The binder, an antibody Fv, covers a surface of a DksA C4-type domain-containing protein from Vibrionaceae. This surface consists of a loop carrying cysteines, a tryptophan and several acidic side chains, flanked by helices and the target's N-terminus.

Target sequence: MSTNVENEIDLVQAQNALNEIINDQRSAIKSTKEAISNSSEMQRQADPIDTSYGTTEMQLNTSLIRKAEQTILACQASLKYIRDKEYGLCRSCWDEIEVSRLKTAPYLTHCSSCSQDQALVGRHVAQAR

Starting design: VH: EVQLVQSGAEVKKPGASVKVSCKASGYTFTTYAIHWVRQAPGQGLEWMGRIRPDSGKTNYAQKFQGRVTMTRDTSISTAYMELSRLRSDDTAVYYCARWYPDYWGQGTLVTVSS VL: QSVLTQPPSVSEAPRQRVTISCSGSSSNIARVDVHWYQQLPGKAPKLLIYYNSRRAAGVSDRFSGSKSGTSASLAISGLQSEDEADYYCAAFDFSLYAVVFGGGTKLTVL

The two are predicted to dock like this:
Amino acid sequence: MSTNVENEIDLVQAQNALNEIINDQRSAIKSTKEAISNSSEMQRQADPIDTSYGTTEMQLNTSLIRKAEQTILACQASLKYIRDKEYGLCRSCWDEIEVSRLKTAPYLTHCSSCSQDQALVGRHVAQAR
Amino acid sequence: EVQLVQSGAEVKKPGASVKVSCKASGYTFTTYAIHWVRQAPGQGLEWMGRIRPDSGKTNYAQKFQGRVTMTRDTSISTAYMELSRLRSDDTAVYYCARWYPDYWGQGTLVTVSS
Amino acid sequence: QSVLTQPPSVSEAPRQRVTISCSGSSSNIARVDVHWYQQLPGKAPKLLIYYNSRRAAGVSDRFSGSKSGTSASLAISGLQSEDEADYYCAAFDFSLYAVVFGGGTKLTVL
Repeated sequence: MSTNVENEIDLVQAQNALNEIINDQRSAIKSTKEAISNSSEMQRQADPIDTSYGTTEMQLNTSLIRKAEQTILACQASLKYIRDKEYGLCRSCWDEIEVSRLKTAPYLTHCSSCSQDQALVGRHVAQAR
Repeated sequence: EVQLVQSGAEVKKPGASVKVSCKASGYTFTTYAIHWVRQAPGQGLEWMGRIRPDSGKTNYAQKFQGRVTMTRDTSISTAYMELSRLRSDDTAVYYCARWYPDYWGQGTLVTVSS
Repeated sequence: QSVLTQPPSVSEAPRQRVTISCSGSSSNIARVDVHWYQQLPGKAPKLLIYYNSRRAAGVSDRFSGSKSGTSASLAISGLQSEDEADYYCAAFDFSLYAVVFGGGTKLTVL
């Protein structure tokens, strides 16, 4: 049978929400790429000193695109988990992801505790002392 | 410092029940699931189940369904595992553990003999 | 037979390298991260590797893990006598809806 989370949540509604998020993120990527293109044309019209602002904006826009792409991948993974009857299980600790969090962010693949620990480990955590 | 301290060793007769306690300290008890794992002498690790202390929700391995009950008392940060209708092959060390990052209790030897 | 299959024992000389395999299936290792536990004689188990390949805090870089398909592997380089222990892989199995351990591998350093 399915996970306990799948018994407590409307999976059709979750699938619809995941697909809507994918579409919204794809639109955001398109808009951000258009902003990058417009900024590149403005930089060709400015002297070299003014390009420092364009470089900072480019770094921000690239980061926004990467985050949107990561969200799409998480949505696609979550759609697969629904099809395979694995939805709602934390991929690190194998505990159930909080139902209230999944109702607002259906693409989550980790519980709140493991999400915090992953962020700390990824940032360099000197926990040996 | 995170610690999980378990109740002491027990000797039981077949057909009895045992209830092992696991007192947590050094962290917010309701944040992490508590898992129970046992190890018979000379054998490997066997997962028994888990409990979420915030809700009391449990998930048991099929082998123990109907014989195991996991509970907790959040007011004293303590989890419990009760195993009923004991058999001699239930002789094992029983561990409680916070799964990730991991912290294990010291283990509780339960001996079932006539 | 355990759901996750490990060799019952492995041995190797000091300073050499050993690998410990863990064979699973599409219902477990293929779908979730794999953890490895070390159990020293008379001690509780201790997390060694999580997320297939990340070392837990305080674990030597001589230990490494990997996963491919339905199998995982633990490697220990520069073998030392204190590495003598039992080693267990663990995963979640969606058919059983349960955490499963491998049968364990006893490492001897000769």

All structures here are predicted, and the binding outcomes come from computed assessments of their interfaces rather than from measurement. HC and LC denote the binder's heavy and light chains, each numbered sequentially, and residues without either label belong to the target.

At the start, the target's Trp94 lies against HC Trp99 and LC Val32, His35, Ala90, Phe92 and Val99. HC Arg50, Arg52 and Lys57 face the acidic Asp95, Glu96 and Glu8, while LC Arg31 pairs with Glu86. This is the first working design, and each step is compared with the working design of the moment.

The first step mutates LC tyrosine 50 to phenylalanine and LC phenylalanine 92 to leucine, and predicted binding stays about the same. The framework residue LC Phe50 rests on the target's Val121, which the tyrosine only grazes. In CDR-L3, the smaller LC Leu92 keeps Trp94 but gives up Leu89. The pose shifts, with LC Asp33 gaining a hydrogen bond to His110 and LC Val32 leaving Trp94. Gains and losses may cancel, and neither mutation is kept.

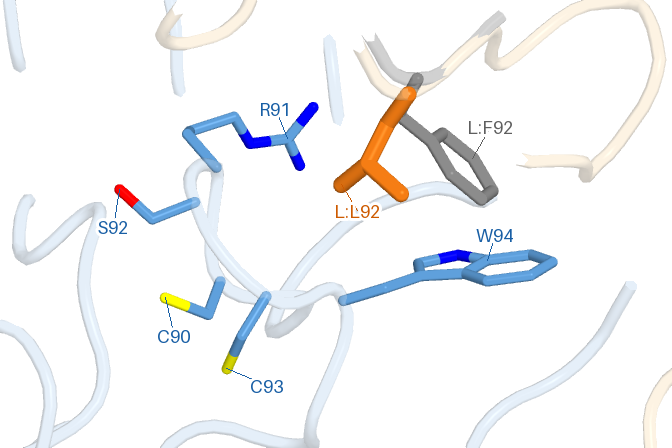
LC phenylalanine 92 to leucine near target Cys90 to Trp94, with the old binder laid onto the new pose, the old side chain in gray, the new one in orange and target residues in blue. These views use one predicted model apiece and draw its polar contacts as dashes; the discussion ignores those that don't recur across predictions.

Mutating LC alanine 91 to leucine in CDR-L3 is predicted to weaken binding. The alanine lies just at the edge of the target's Trp94, and with leucine the model cannot place the binder reliably. A larger side chain may crowd the residues around the tryptophan. The alanine stays.

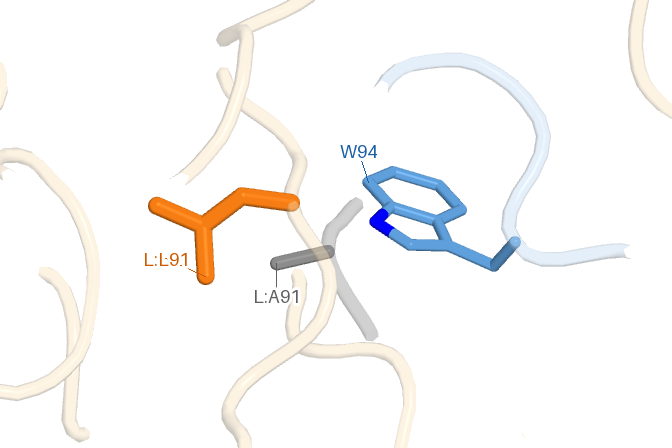
LC alanine 91 to leucine, with target Trp94.

With HC lysine 57 to arginine, in CDR-H2, the design is more likely to bind, by the model. The lysine lies against the target's Asn4 and forms salt bridges with Glu8 and Glu96. The arginine keeps Asn4 and Glu96 but lacks the Glu8 bridge in this structure, while LC Arg54 newly meets Val121. Arginine's broad, flat charged group may suit this acidic patch, though the contacts do not clearly explain the gain. This becomes the working design.

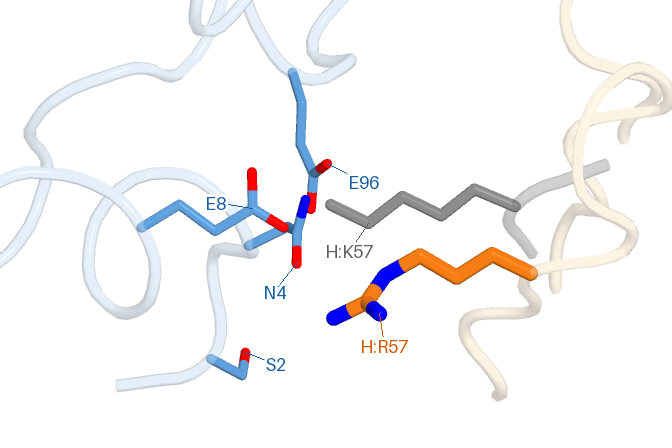
HC lysine 57 to arginine among target Ser2, Asn4, Glu8 and Glu96.

Next comes LC arginine 31 to tyrosine, which is predicted to weaken binding greatly. This CDR-L1 arginine forms salt bridges with the target's Asp84 and Glu86, despite the like charge of Lys80 nearby. The tyrosine variant has no dependable pose. Lost charge need not be the cause, since a bulky, rigid ring may simply fit badly among these polar side chains. The mutation is dropped.

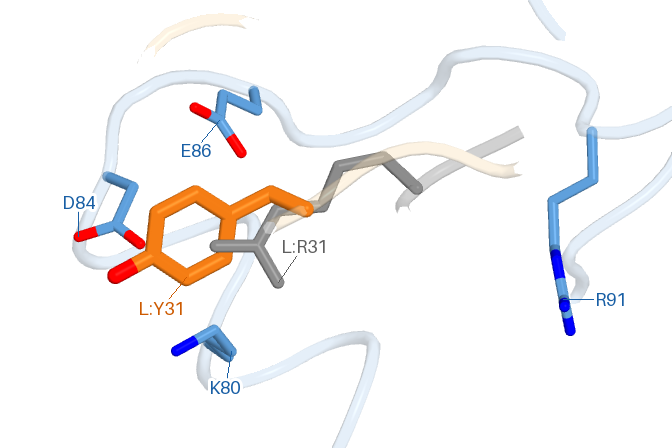
LC arginine 31 to tyrosine beside target Lys80, Asp84, Glu86 and Arg91.

Pairing HC tyrosine 100 to aspartate with LC serine 53 to aspartate makes the design far less likely to bind, by the model. HC Tyr100 in CDR-H3 covers the target's Cys93, whereas LC Ser53 in CDR-L2 has no consistent contact. The variant does not settle into a credible complex. Removing a ring and adding negative charge toward a surface that includes Asp117 could both hurt, but their effects cannot be separated. Both are discarded.

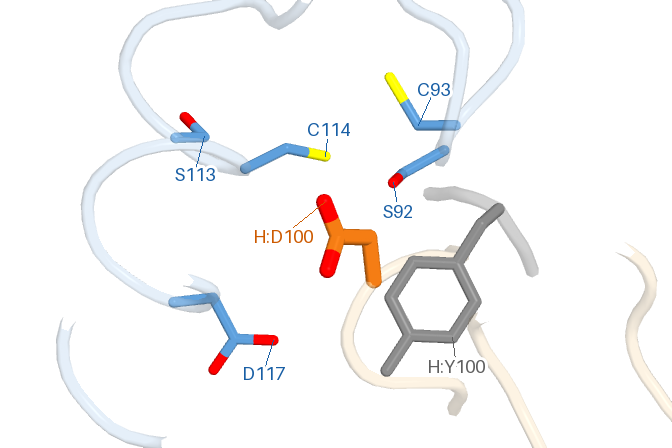
HC tyrosine 100 to aspartate, with the variant laid onto the earlier design's pose near target Cys93, Ser113, Cys114 and Asp117.

Predicted binding weakens when the mutation is LC tyrosine 97 to leucine. The CDR-L3 tyrosine lies against Thr3 at the target's N-terminus. Leucine meets Met1 instead, and the pose moves. A shorter, purely hydrophobic side chain seems a poor substitute for the polar-tipped ring, so the working design is unchanged.

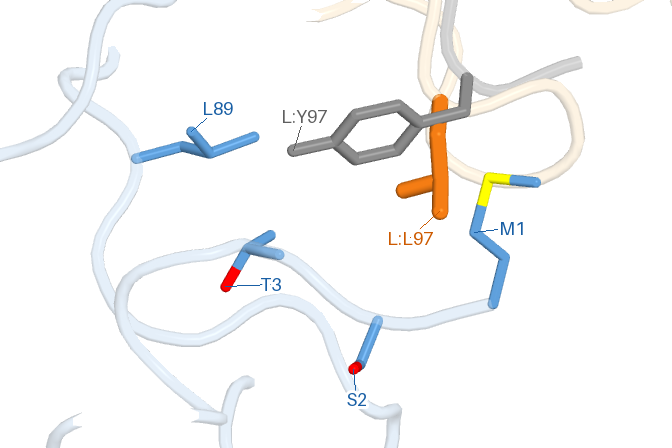
LC tyrosine 97 to leucine, with target Met1, Ser2, Thr3 and Leu89.

For HC arginine 52 to leucine, the model predicts much weaker binding. From CDR-H2, the arginine lies along the target's Asp95 and Glu96 and forms salt bridges with both. Leucine can offer these carboxylates neither charge nor hydrogen bonds, which plausibly explains why no reliable pose emerges. The arginine is retained.

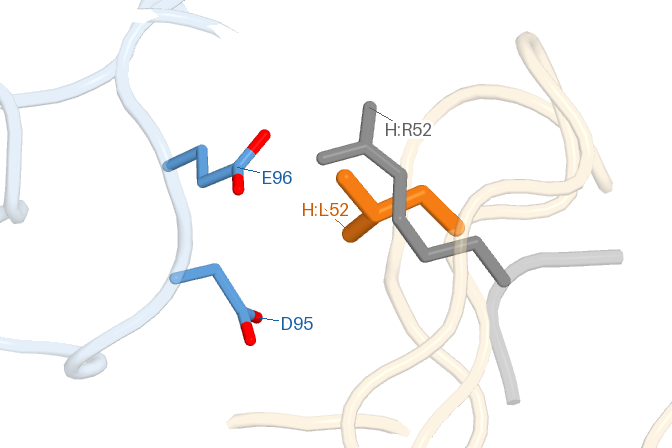
HC arginine 52 to leucine facing target Asp95 and Glu96.

Changing LC tyrosine 97 to serine leaves the design less likely to bind, by the model. Serine only brushes the target's Met1 and does not replace the packing on Thr3. Elsewhere HC Tyr100 gains Cys114, but HC Trp99 and LC Tyr51 both lose Asp117. Taken with the leucine result, this suggests that neither a hydroxyl nor aliphatic bulk alone replaces the tyrosine, which stays.

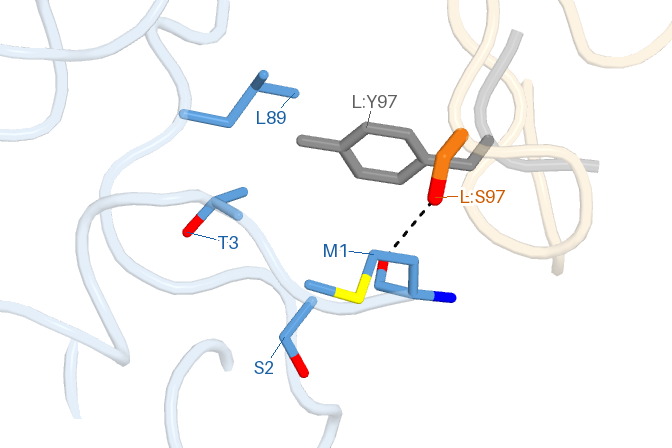
LC tyrosine 97 to serine, with target Met1, Ser2, Thr3 and Leu89.

The mutation LC phenylalanine 94 to tyrosine, also in CDR-L3, is predicted to weaken binding. The ring still rests on the target's Glu86 and Leu89, and both the tyrosine and LC Arg31 gain hydrogen bonds to Arg91. However, the pose shifts, and HC Trp99 and LC Tyr51 again lose Asp117. The local gain may come at the expense of the other side of the interface. Phenylalanine is kept.

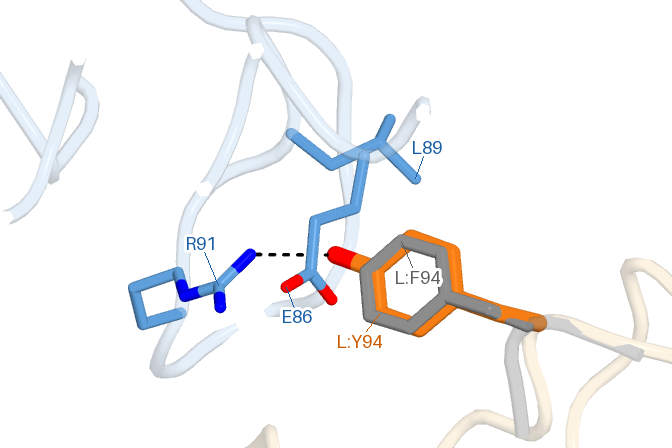
LC phenylalanine 94 to tyrosine next to target Glu86, Leu89 and Arg91.

Together, HC arginine 50 to tyrosine and LC arginine 54 to isoleucine lower the modelled likelihood of binding. HC Arg50 in CDR-H2 hydrogen-bonds to the backbone of the target's Trp94, whereas the tyrosine makes only glancing contact with Trp94 and Asp95. In CDR-L2, LC Ile54 sits on Val121 just as the arginine does. The lost hydrogen bond is a plausible cause, though this step does not isolate it. Neither mutation is adopted.

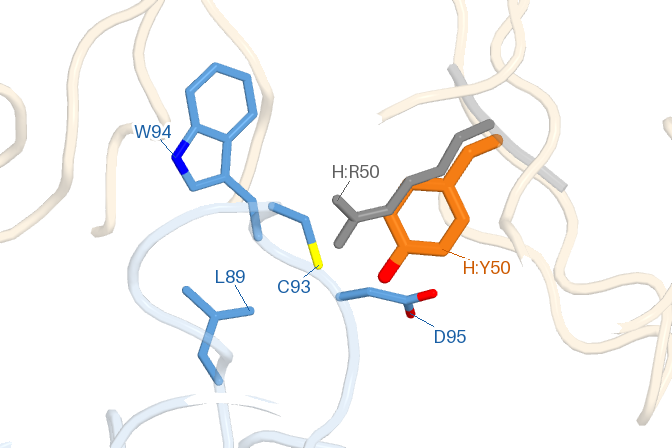
HC arginine 50 to tyrosine near target Leu89, Cys93, Trp94 and Asp95.

On its own, LC arginine 54 to lysine has no appreciable effect on predicted binding. Both long, basic side chains lean on the target's Val121, a nonpolar contact that presumably has no need of arginine's particular charged tip. The working design stays as it is.

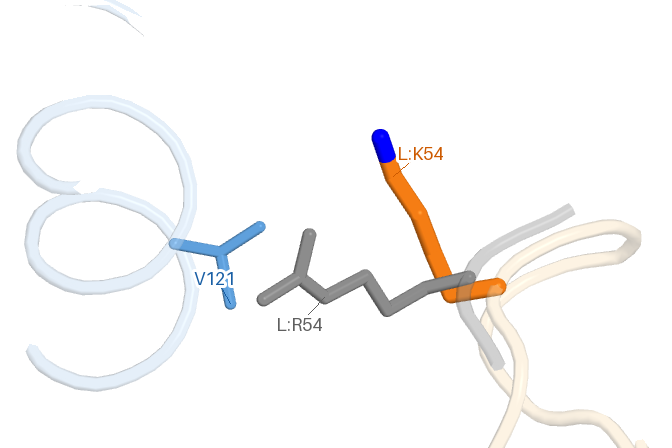
LC arginine 54 to lysine, with target Val121.

The next step combines HC arginine 57 to lysine, a reversion, with LC aspartate 33 to glutamate, and is predicted to weaken binding. HC Lys57 bridges to the target's Glu8 and Glu96 but leaves Asn4. In CDR-L1, LC Glu33 keeps the aspartate's hydrogen bonds to Arg91, Ser92 and Trp94 and reaches His110, but no longer packs against Arg91. The reversion undoes an earlier gain, so the glutamate's share is unclear here. Both are set aside.

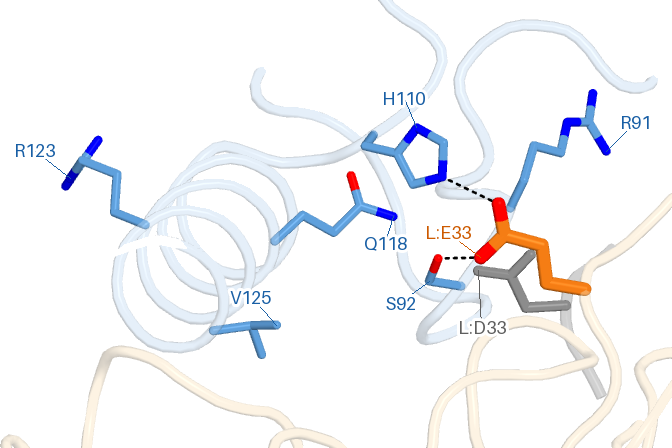
LC aspartate 33 to glutamate among target Arg91, Ser92, His110, Gln118 and Arg123.

Introducing LC arginine 54 to glutamine along with LC phenylalanine 92 to tyrosine is predicted to strengthen binding. LC Gln54 only skims the target's Val121, and LC Tyr92 preserves the ring's contacts with Leu89 and Trp94. The new interactions arise elsewhere: HC Arg57 lies against Glu96, LC Tyr51 meets Arg123, and LC Tyr97 hydrogen-bonds to the Met1 backbone. The binder may be seated slightly differently, but neither mutation can be credited alone. Both enter the working design.

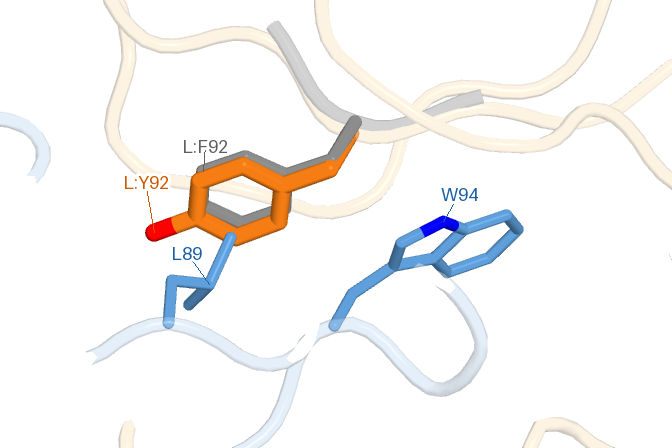
LC phenylalanine 92 to tyrosine against target Leu89 and Trp94.

With HC tyrosine 100 to phenylalanine and LC tyrosine 97 to phenylalanine, predicted binding falls sharply. HC Phe100 keeps the target's Cys93 and adds Cys114. LC Phe97 still touches Met1 but loses Ser2 and the tyrosine's hydrogen bonds to the backbones of Met1 and Lys85. HC Trp99 also moves from Ser113, Cys114 and Asp117 toward Trp94. The missing LC hydroxyl is a reasonable suspect, although the HC mutation may contribute. Both tyrosines stay.

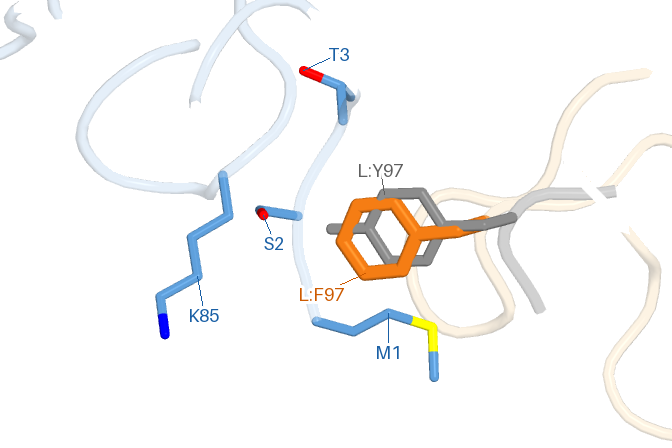
LC tyrosine 97 to phenylalanine, with target Met1, Ser2, Thr3 and Lys85.

After LC arginine 31 to serine, the design is about as likely to bind as before, by the model. Serine trades the salt bridges with the target's Asp84 and Glu86 for a hydrogen bond to Glu86, and removes the like charge near Lys80. HC Trp99 leaves Ser113 and Cys114 while gaining Trp94 and a hydrogen bond to the Cys93 backbone. Positive charge thus appears dispensable here, which points to the ring as the trouble with tyrosine. The working design keeps its arginine.

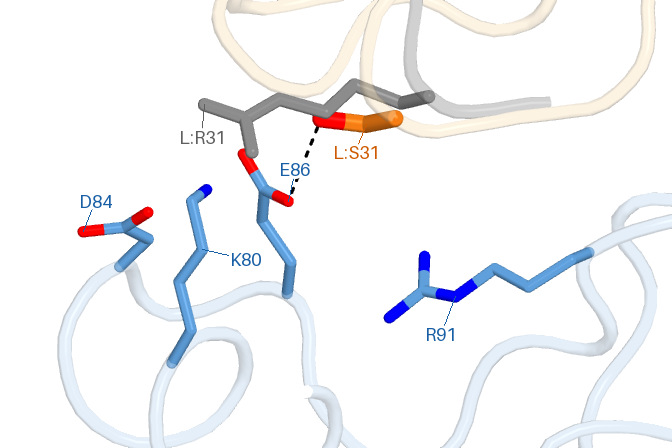
LC arginine 31 to serine beside target Lys80, Asp84, Glu86 and Arg91.

In CDR-H3, HC proline 101 to leucine is predicted to strengthen binding. Neither residue touches the target consistently, so the contacts give no explanation. Releasing proline's backbone constraint might help the loop position the neighbouring HC Trp99 and Tyr100. The leucine joins the working design.

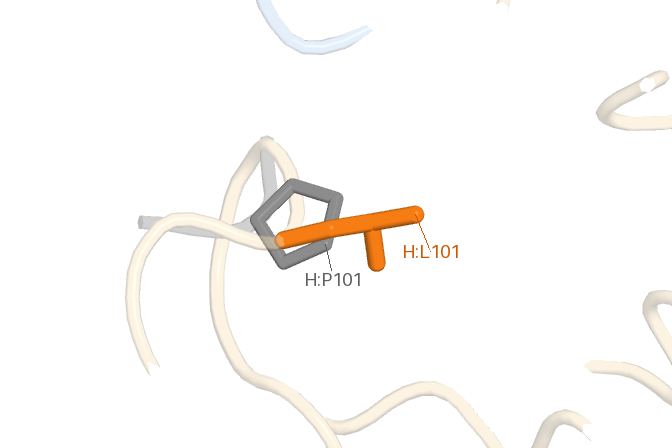
HC proline 101 to leucine, with no target residue close enough to be drawn.

Tried alone, LC aspartate 33 to glutamate makes the design less likely to bind, by the model. The aspartate now has a salt bridge with the target's Arg123 as well as its hold on Arg91, Ser92 and Trp94. Glutamate adds hydrogen bonds to His110 and Gln118 but loses that bridge and the packing on Arg91, while LC Tyr51 loses Val121 and Arg123. The extra methylene seems to carry the carboxylate beyond its best position, and the aspartate stays.

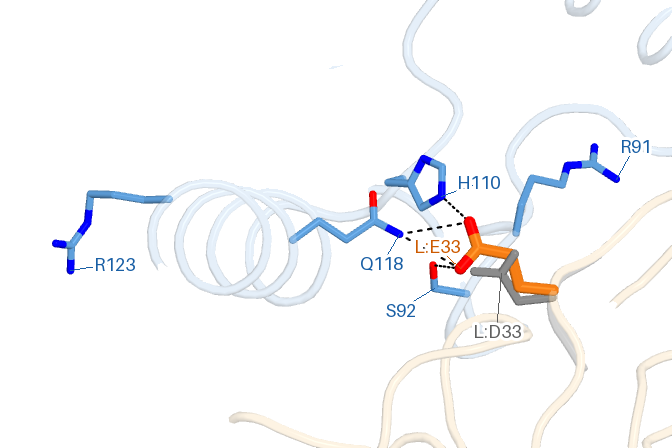
LC aspartate 33 to glutamate near target Arg91, Ser92, His110, Gln118 and Arg123.

The best design overall carries HC lysine 57 to arginine, HC proline 101 to leucine, LC arginine 54 to glutamine and LC phenylalanine 92 to tyrosine. It is predicted to bind much more strongly than the starting design, and its interface is modelled with confidence.

Final design: VH: EVQLVQSGAEVKKPGASVKVSCKASGYTFTTYAIHWVRQAPGQGLEWMGRIRPDSGRTNYAQKFQGRVTMTRDTSISTAYMELSRLRSDDTAVYYCARWYLDYWGQGTLVTVSS VL: QSVLTQPPSVSEAPRQRVTISCSGSSSNIARVDVHWYQQLPGKAPKLLIYYNSQRAAGVSDRFSGSKSGTSASLAISGLQSEDEADYYCAAYDFSLYAVVFGGGTKLTVL

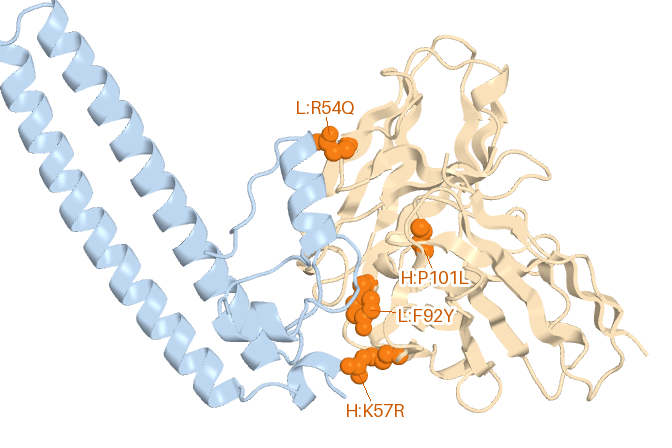
The whole final complex, with the target in pale blue, the binder in pale orange and side chains that differ from the start as orange spheres.

Against this target, the predictions favor a close fit around Trp94 and Leu89, provided by LC Val32, His35, Ala90, Tyr92, Phe94 and Val99, with a small residue at LC 91. They favor arginines at HC 52 and 57, and probably HC 50, facing Asp95, Glu96 and Glu8. The short LC Asp33 suits the stretch from Arg91 to Trp94, and LC Tyr97 offers both ring and hydroxyl to the N-terminus. HC Trp99, HC Tyr100 and LC Tyr51 supply aromatic cover from Cys93 to the helix bearing Asp117 and Val121. Behind them, leucine is preferred to proline at HC 101, while LC 54 seems fairly tolerant.

The predictions disfavor removing positive charge at HC 52, enlarging LC 91, lengthening LC 33, replacing LC Tyr97, and placing tyrosine at LC 31 or 94. Substitutions at HC 100 also fare badly, though they are tried only in pairs. Added hydrogen bonds do not help predicted binding here when they come with lost contacts at the helix bearing Asp117 and Val121.